Q: What is the target, and where does the binder sit?

A: The target is a DUF465 domain-containing protein from Enterococcus. A 64-residue minibinder lays two helices against a mostly helical site, where hydrophobic patches lie among charged side chains. Nothing here is measured; structures and effects alike are predictions.

Q: The target sequence is: MSTEFDERMRQLHDKYLNCSPEERKLIKQHMKKNNVLLYRKTERMKHDLLRLEAKRAQLSLDEDSKELSELEKRIIDKKTEFLKILAKVREKQARGTK

The starting binder is: QKSKIKSKKEFEAAKRTFKSVQMTEVIISLITGEDDDDEDDKELMKSLRKLKRKLKRAIKDYLQ

A model of the two together, with the target as the first chain:
Amino acid sequence: MSTEFDERMRQLHDKYLNCSPEERKLIKQHMKKNNVLLYRKTERMKHDLLRLEAKRAQLSLDEDSKELSELEKRIIDKKTEFLKILAKVREKQARGTK
Amino acid sequence: QKSKIKSKKEFEAAKRTFKSVQMTEVIISLITGEDDDDEDDKELMKSLRKLKRKLKRAIKDYLQ
């Protein structure tokens, strides 16, 4: 579990770091302008991620293993979903002419 | 509240959480941007920084 979690986090981080500051601004502008539903979904995801991270931090310092594993999976799932959304937007912008 | 790392298992979990929070901070900044003045976004980023500081201190205290 812990090794799998670290590898999944590393893969997500590597994909994210390939996005330049300028590309990040374009992604944000595109979502706000052209896809209000997707933008609102990402707003909810921001707050969900914070709540999960805060809850996990309390448990990880108190040594609860099963609940901790479930929270880690929920966090990974949320980040994966978020990054899939970003990848889709980046793919659309890269094609530009469609 | 005041949580102190007491075992190697807790230490490894705290390091994973710190890394996760760090990445969450970066991910959120992608959508929010540094030029966003939304009050909800400011509160969220403040909470993330506070969580990150607590984790960093707990990790530092364990390592001495």

What do Val26Glu and Leu55Tyr do to this binder?

A: Together they are predicted to boost binding greatly, and both are kept. Neither original residue has a steady contact. Glu26, in the first helix, grazes target His13 and Leu17, while Tyr55, in the second, rests on target Ala57. They may extend the interface, though their contributions cannot be separated.

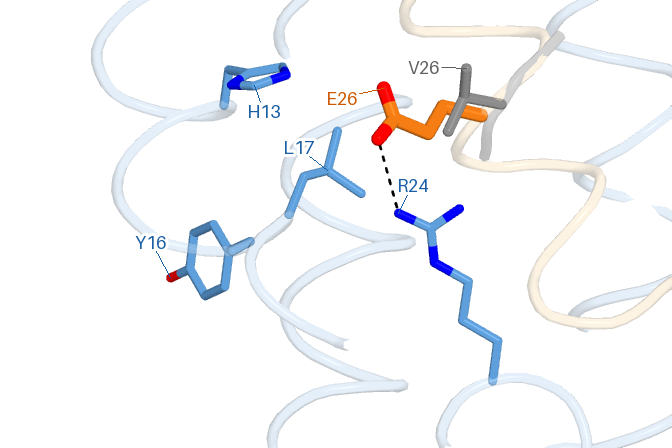
Val26Glu near target His13 and Leu17, with the old side chain gray, the new one orange and target residues blue. Each close-up shows one of several predicted models, with close polar atoms joined by dashes; a bond that most other predictions lack is treated as absent in the text.

Q: Building on that, what about Leu30Glu with Asp41Pro?

A: This candidate is expected to reduce affinity sharply. Leu30 nestles against target Leu17, Cys19, Arg24 and Leu86, whereas glutamate meets target Lys25 instead. Pro41 touches target His47 but gives up a salt bridge to target Lys46, and may strain the binder's second helix. Either substitution could be responsible.

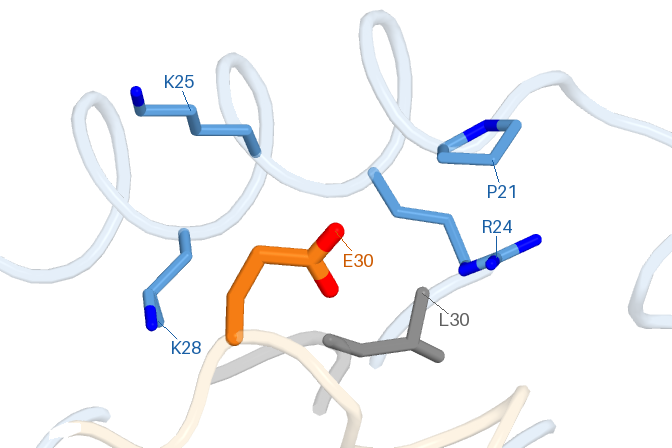
Leu30Glu near target Arg24 and Lys25, with the old binder laid onto the new pose.

Q: And Arg16His, in the first helix?

A: It is predicted to diminish binding. Histidine still lies against target Ser2, Phe5 and Asp6, but loses the salt bridge to target Glu72. That loss probably outweighs any relief from removing a positive charge near target Arg56.

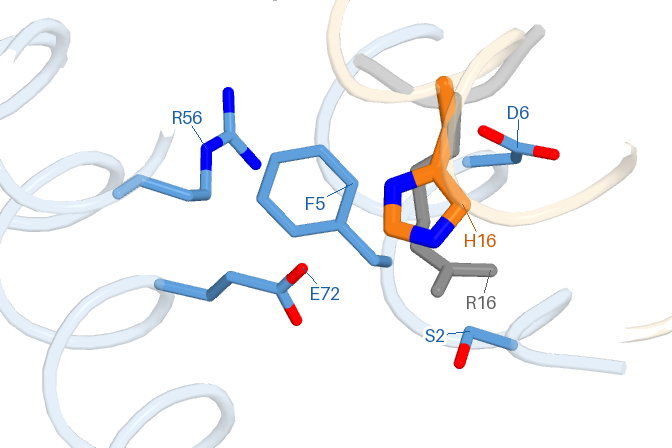
Arg16His among target Ser2, Phe5, Asp6, Arg56 and Glu72.

Q: How does Met23His fare?

A: Reduced affinity is expected. Methionine reaches from the first helix across target Met9, Leu12, His13 and Leu17, while histidine contacts target Lys79 instead. A flexible, nonpolar chain seems to suit this largely hydrophobic patch better than a polar ring.

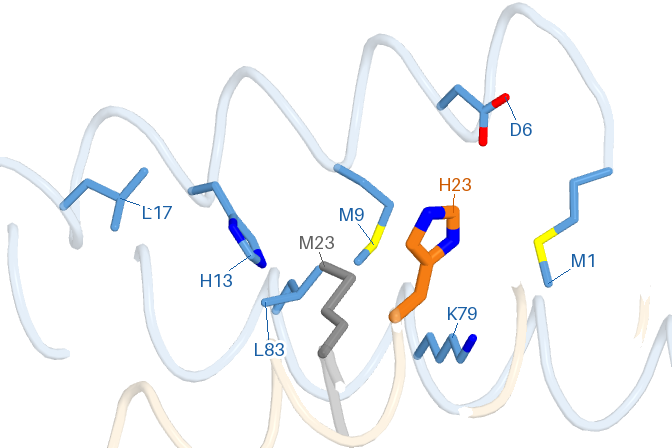
Met23His with target Met9, His13, Leu17 and Lys79.

Q: What about Leu30Tyr plus Glu34Gln?

A: The pair is predicted to diminish binding. Tyr30 keeps target Arg24 and Leu86 and hydrogen-bonds to the backbone of target Tyr16, but leaves target Leu17 and Cys19. In the binder's loop, Gln34 drops a faint contact with target Lys25. The ring may fit less well than leucine, though its effect is not isolated.

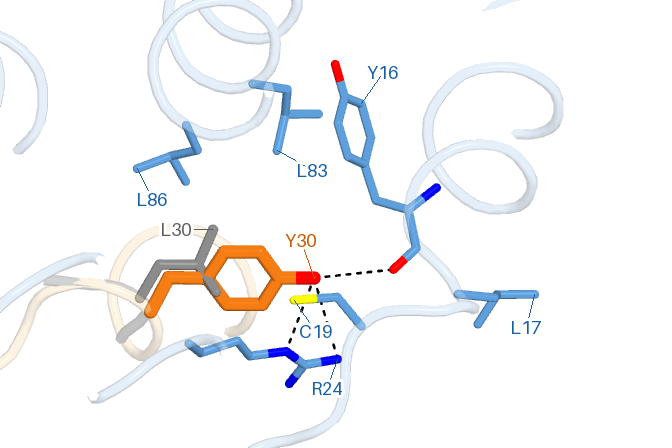
Leu30Tyr with target Tyr16, Leu17, Cys19, Arg24 and Leu86.

Q: What happens with Ile31Phe and Leu44Glu?

A: Predicted binding is about unchanged, so neither is kept. Phe31 occupies much the same hydrophobic patch, adding target Ile85 but losing target Lys46 and a backbone hydrogen bond to target Lys28. Glu44 forms a salt bridge with target Lys46, yet sits near the like charge of target Glu43. Gains and losses may cancel.

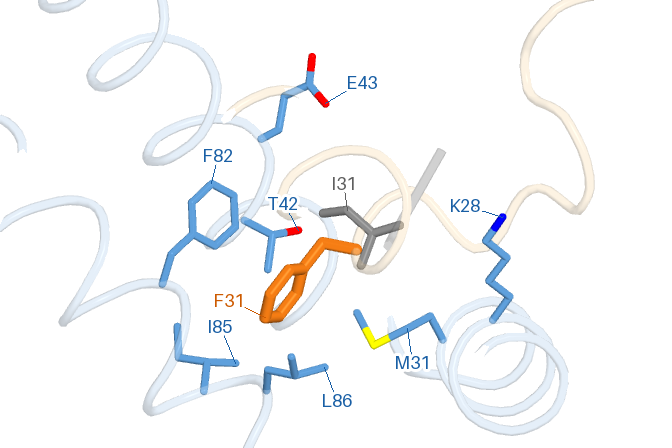
Ile31Phe among target Met31, Thr42, Phe82, Ile85 and Leu86.

Q: And Leu44Ile alone?

A: It is expected to enhance affinity and joins the best design so far. From the second helix, both isomers touch target Lys46, His47 and Leu50, so the local contacts do not explain the gain. Elsewhere, binder Lys9 picks up a salt bridge with target Asp64.

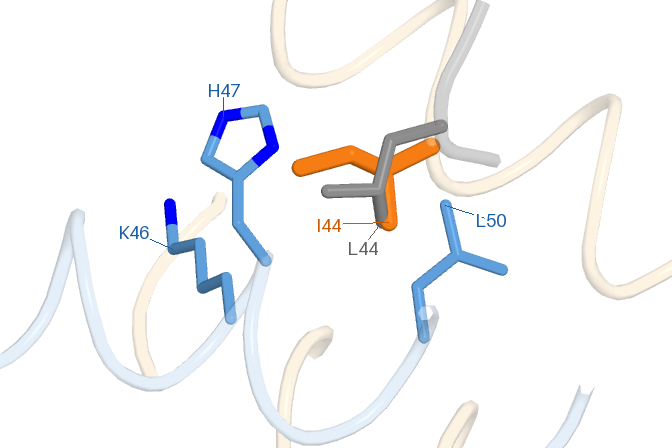
Leu44Ile beside target Lys46, His47 and Leu50.

Q: What do Lys9Arg and Ile44Phe do?

A: They are predicted to diminish binding greatly. Arg9 loses the bridge to target Asp64 and finds no steady partner. Phe44 retains target His47 and Leu50 but not Lys46. The ring may be too bulky here, although either substitution could carry the cost.

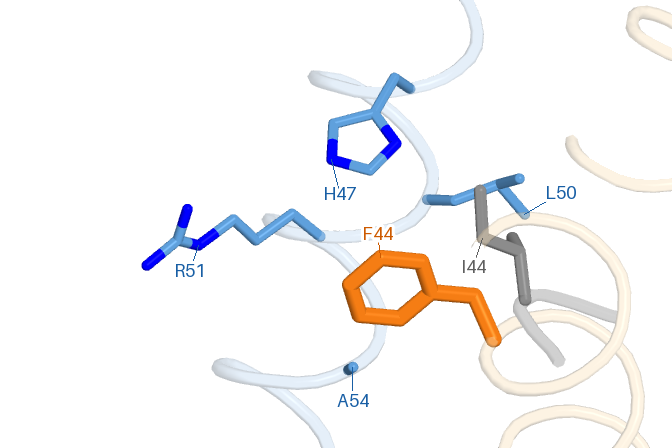
Ile44Phe near target His47 and Leu50, with the old binder laid onto the new pose.

Q: How about Arg16Glu with Lys19Glu?

A: Affinity is expected to be much reduced. Arg16 touches target Ser2 and Asp6 and pairs with target Glu72, whereas Glu16 merely faces that glutamate with a like charge. Glu19 loses a light touch on target Met9. Repulsion is a plausible cause, consistent with the histidine candidate in suggesting that position 16 prefers a positive charge.

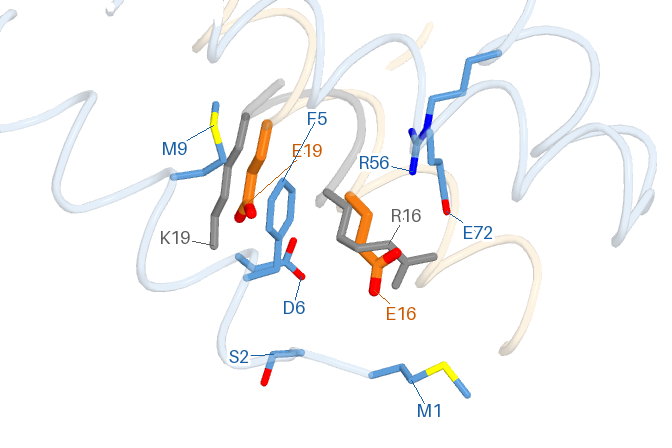
Arg16Glu and Lys19Glu with target Ser2, Asp6, Met9 and Glu72.

Q: What does Asp38Asn do?

A: It leaves predicted affinity essentially level and is not kept. Asparagine removes a like charge near target Glu43 but only brushes that residue and target Tyr39. This loop position probably contributes little.

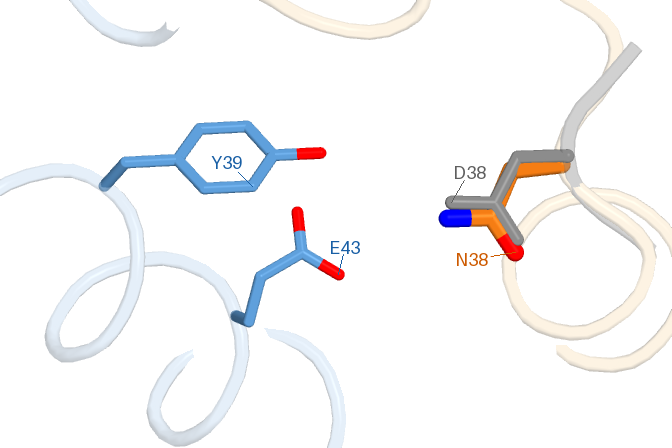
Asp38Asn beside target Tyr39 and Glu43.

Q: And Ser3Leu with Ala13Ser?

A: This candidate is predicted to boost binding, and both substitutions carry forward. In the binder's opening loop, Leu3 settles against target Leu61, which serine hardly reaches. In the first helix, Ser13 swaps alanine's packing on that same leucine for a hydrogen bond to its backbone. Either may steady the hold on this target loop.

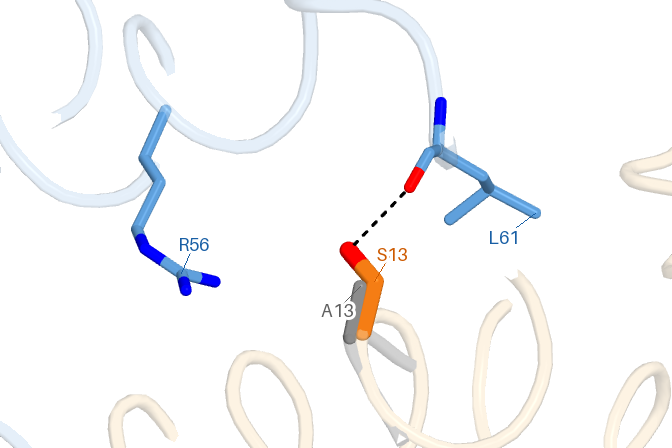
Ala13Ser with target Arg56 and Leu61.

Q: How does Ser20Thr compare?

A: It is expected to reduce affinity. Ser20, in the first helix, fits against target Phe5 and Met9 and hydrogen-bonds to target Glu53 and Lys79. Threonine retains only a backbone hydrogen bond to that lysine, suggesting little room for its extra methyl group.

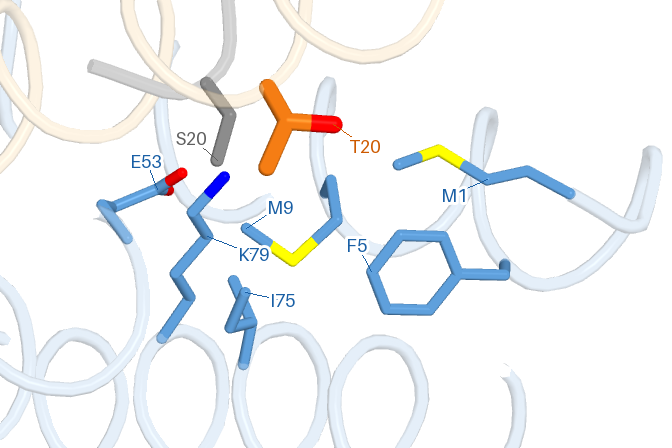
Ser20Thr among target Phe5, Met9, Glu53 and Lys79.

Q: What about Lys4Ala and Ile27Gln?

A: Strongly diminished binding is predicted. Binder position 4 skims target Leu61 either way. Gln27 keeps target Lys79, Phe82 and Leu83 but loses Leu17, and binder Met23 slips from target Leu12 and Leu17. A polar amide in hydrophobic surroundings is the likelier cause, though it is not tested alone.

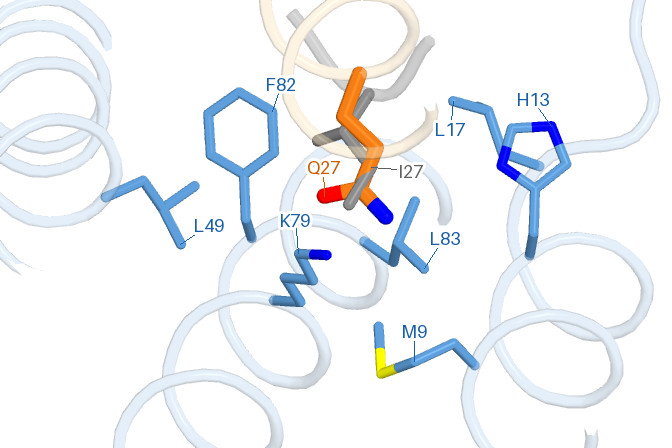
Ile27Gln with target Leu17, Lys79, Phe82 and Leu83.

Q: And Ser20Asp with Thr24Asp?

A: They are expected to reduce affinity greatly. Asp20 forms a salt bridge with target Arg56, and Asp24 with target Lys79, but both original hydrogen bonds to target Glu53 disappear. Asp24 also puts a negative charge beside that glutamate. The new bridges apparently cannot replace the neutral hydroxyls.

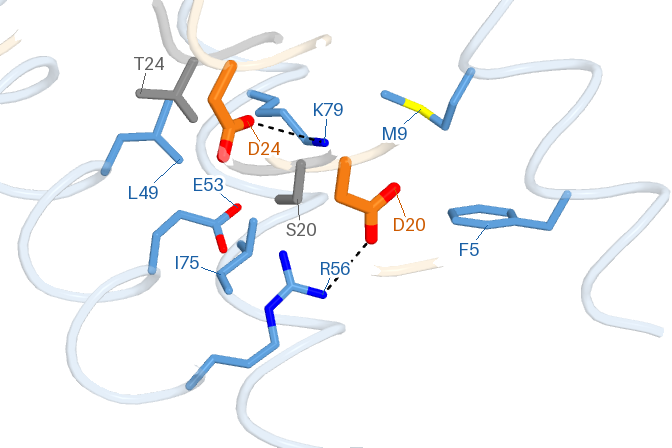
Ser20Asp and Thr24Asp around target Glu53, Arg56 and Lys79.

Q: What comes of Glu10Asp plus Ser13Asn?

A: Expected affinity stays about the same, and the best design so far stands. Asp10 keeps target Leu61 while withdrawing from the like-charged target Asp62. Asn13 preserves the hydrogen bond to that leucine's backbone and adds one to target Arg56, without an evident net benefit.

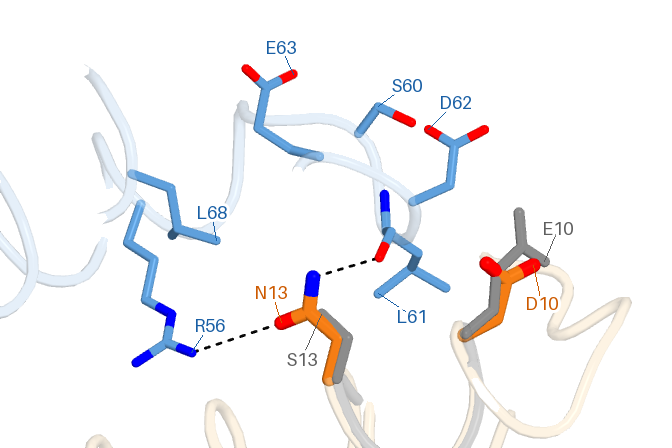
Ser13Asn and Glu10Asp with target Arg56, Leu61 and Asp62.

Q: How about Thr24Tyr with Leu30Phe?

A: The pair is predicted to diminish binding severely. Thr24 ordinarily contacts target Leu49 and Glu53, and Leu30 fills the patch around target Leu17 and Leu86. This candidate cannot be placed reliably on the target, so crowding by the rings is only a guess.

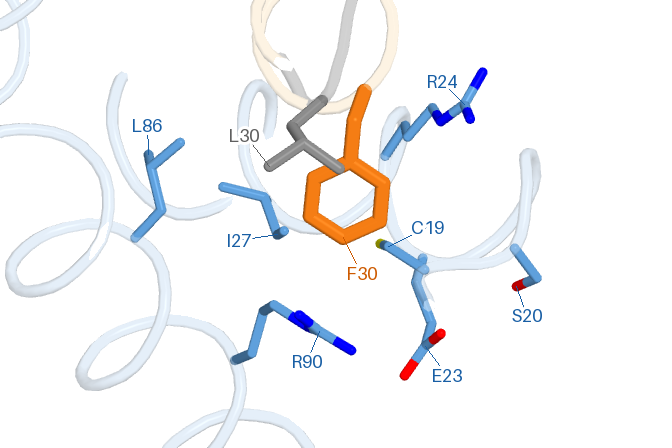
Leu30Phe near target Cys19, Arg24 and Leu86, with the variant laid onto the earlier design's pose.

Q: Which candidate ranks highest overall?

A: The one carrying Ser3Leu, Ala13Ser, Val26Glu, Leu44Ile and Leu55Tyr. Its interface is modelled with confidence, and these substitutions together are expected to enhance affinity greatly over the start.

Its sequence is: QKLKIKSKKEFESAKRTFKSVQMTEEIISLITGEDDDDEDDKEIMKSLRKLKRKYKRAIKDYLQ

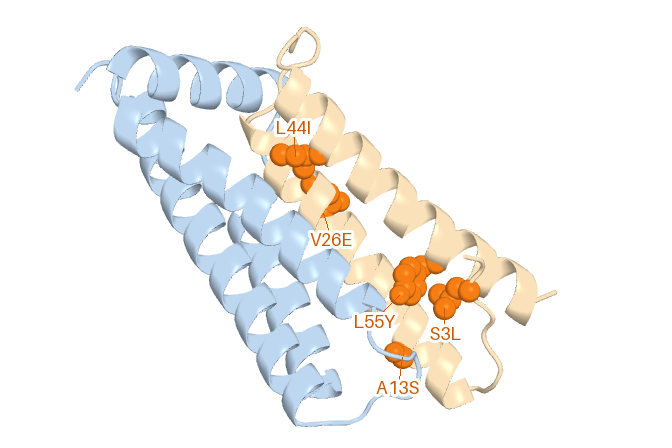
The final complex, with the target pale blue, the binder pale orange and side chains that differ from the start as orange spheres.

Q: What does this target want from a binder?

A: The predictions favor a first helix that carries most of the interface. It offers a positive Arg16, small hydroxyls at Ser20 and Thr24 for the region around target Glu53 and Lys79, and nonpolar Met23, Ile27 and Leu30 around target Leu17. On the second helix, they favor isoleucine at 44. At the edges, the binder pairs Leu3 with Ser13 and Glu26 with Tyr55 are each supported only jointly.

They disfavor histidine at binder positions 16 or 23 and threonine at 20. Paired substitutions also caution against acids at 16, 20, 24 or 30, glutamine at 27, proline at 41, and aromatic rings at 24, 30 or 44.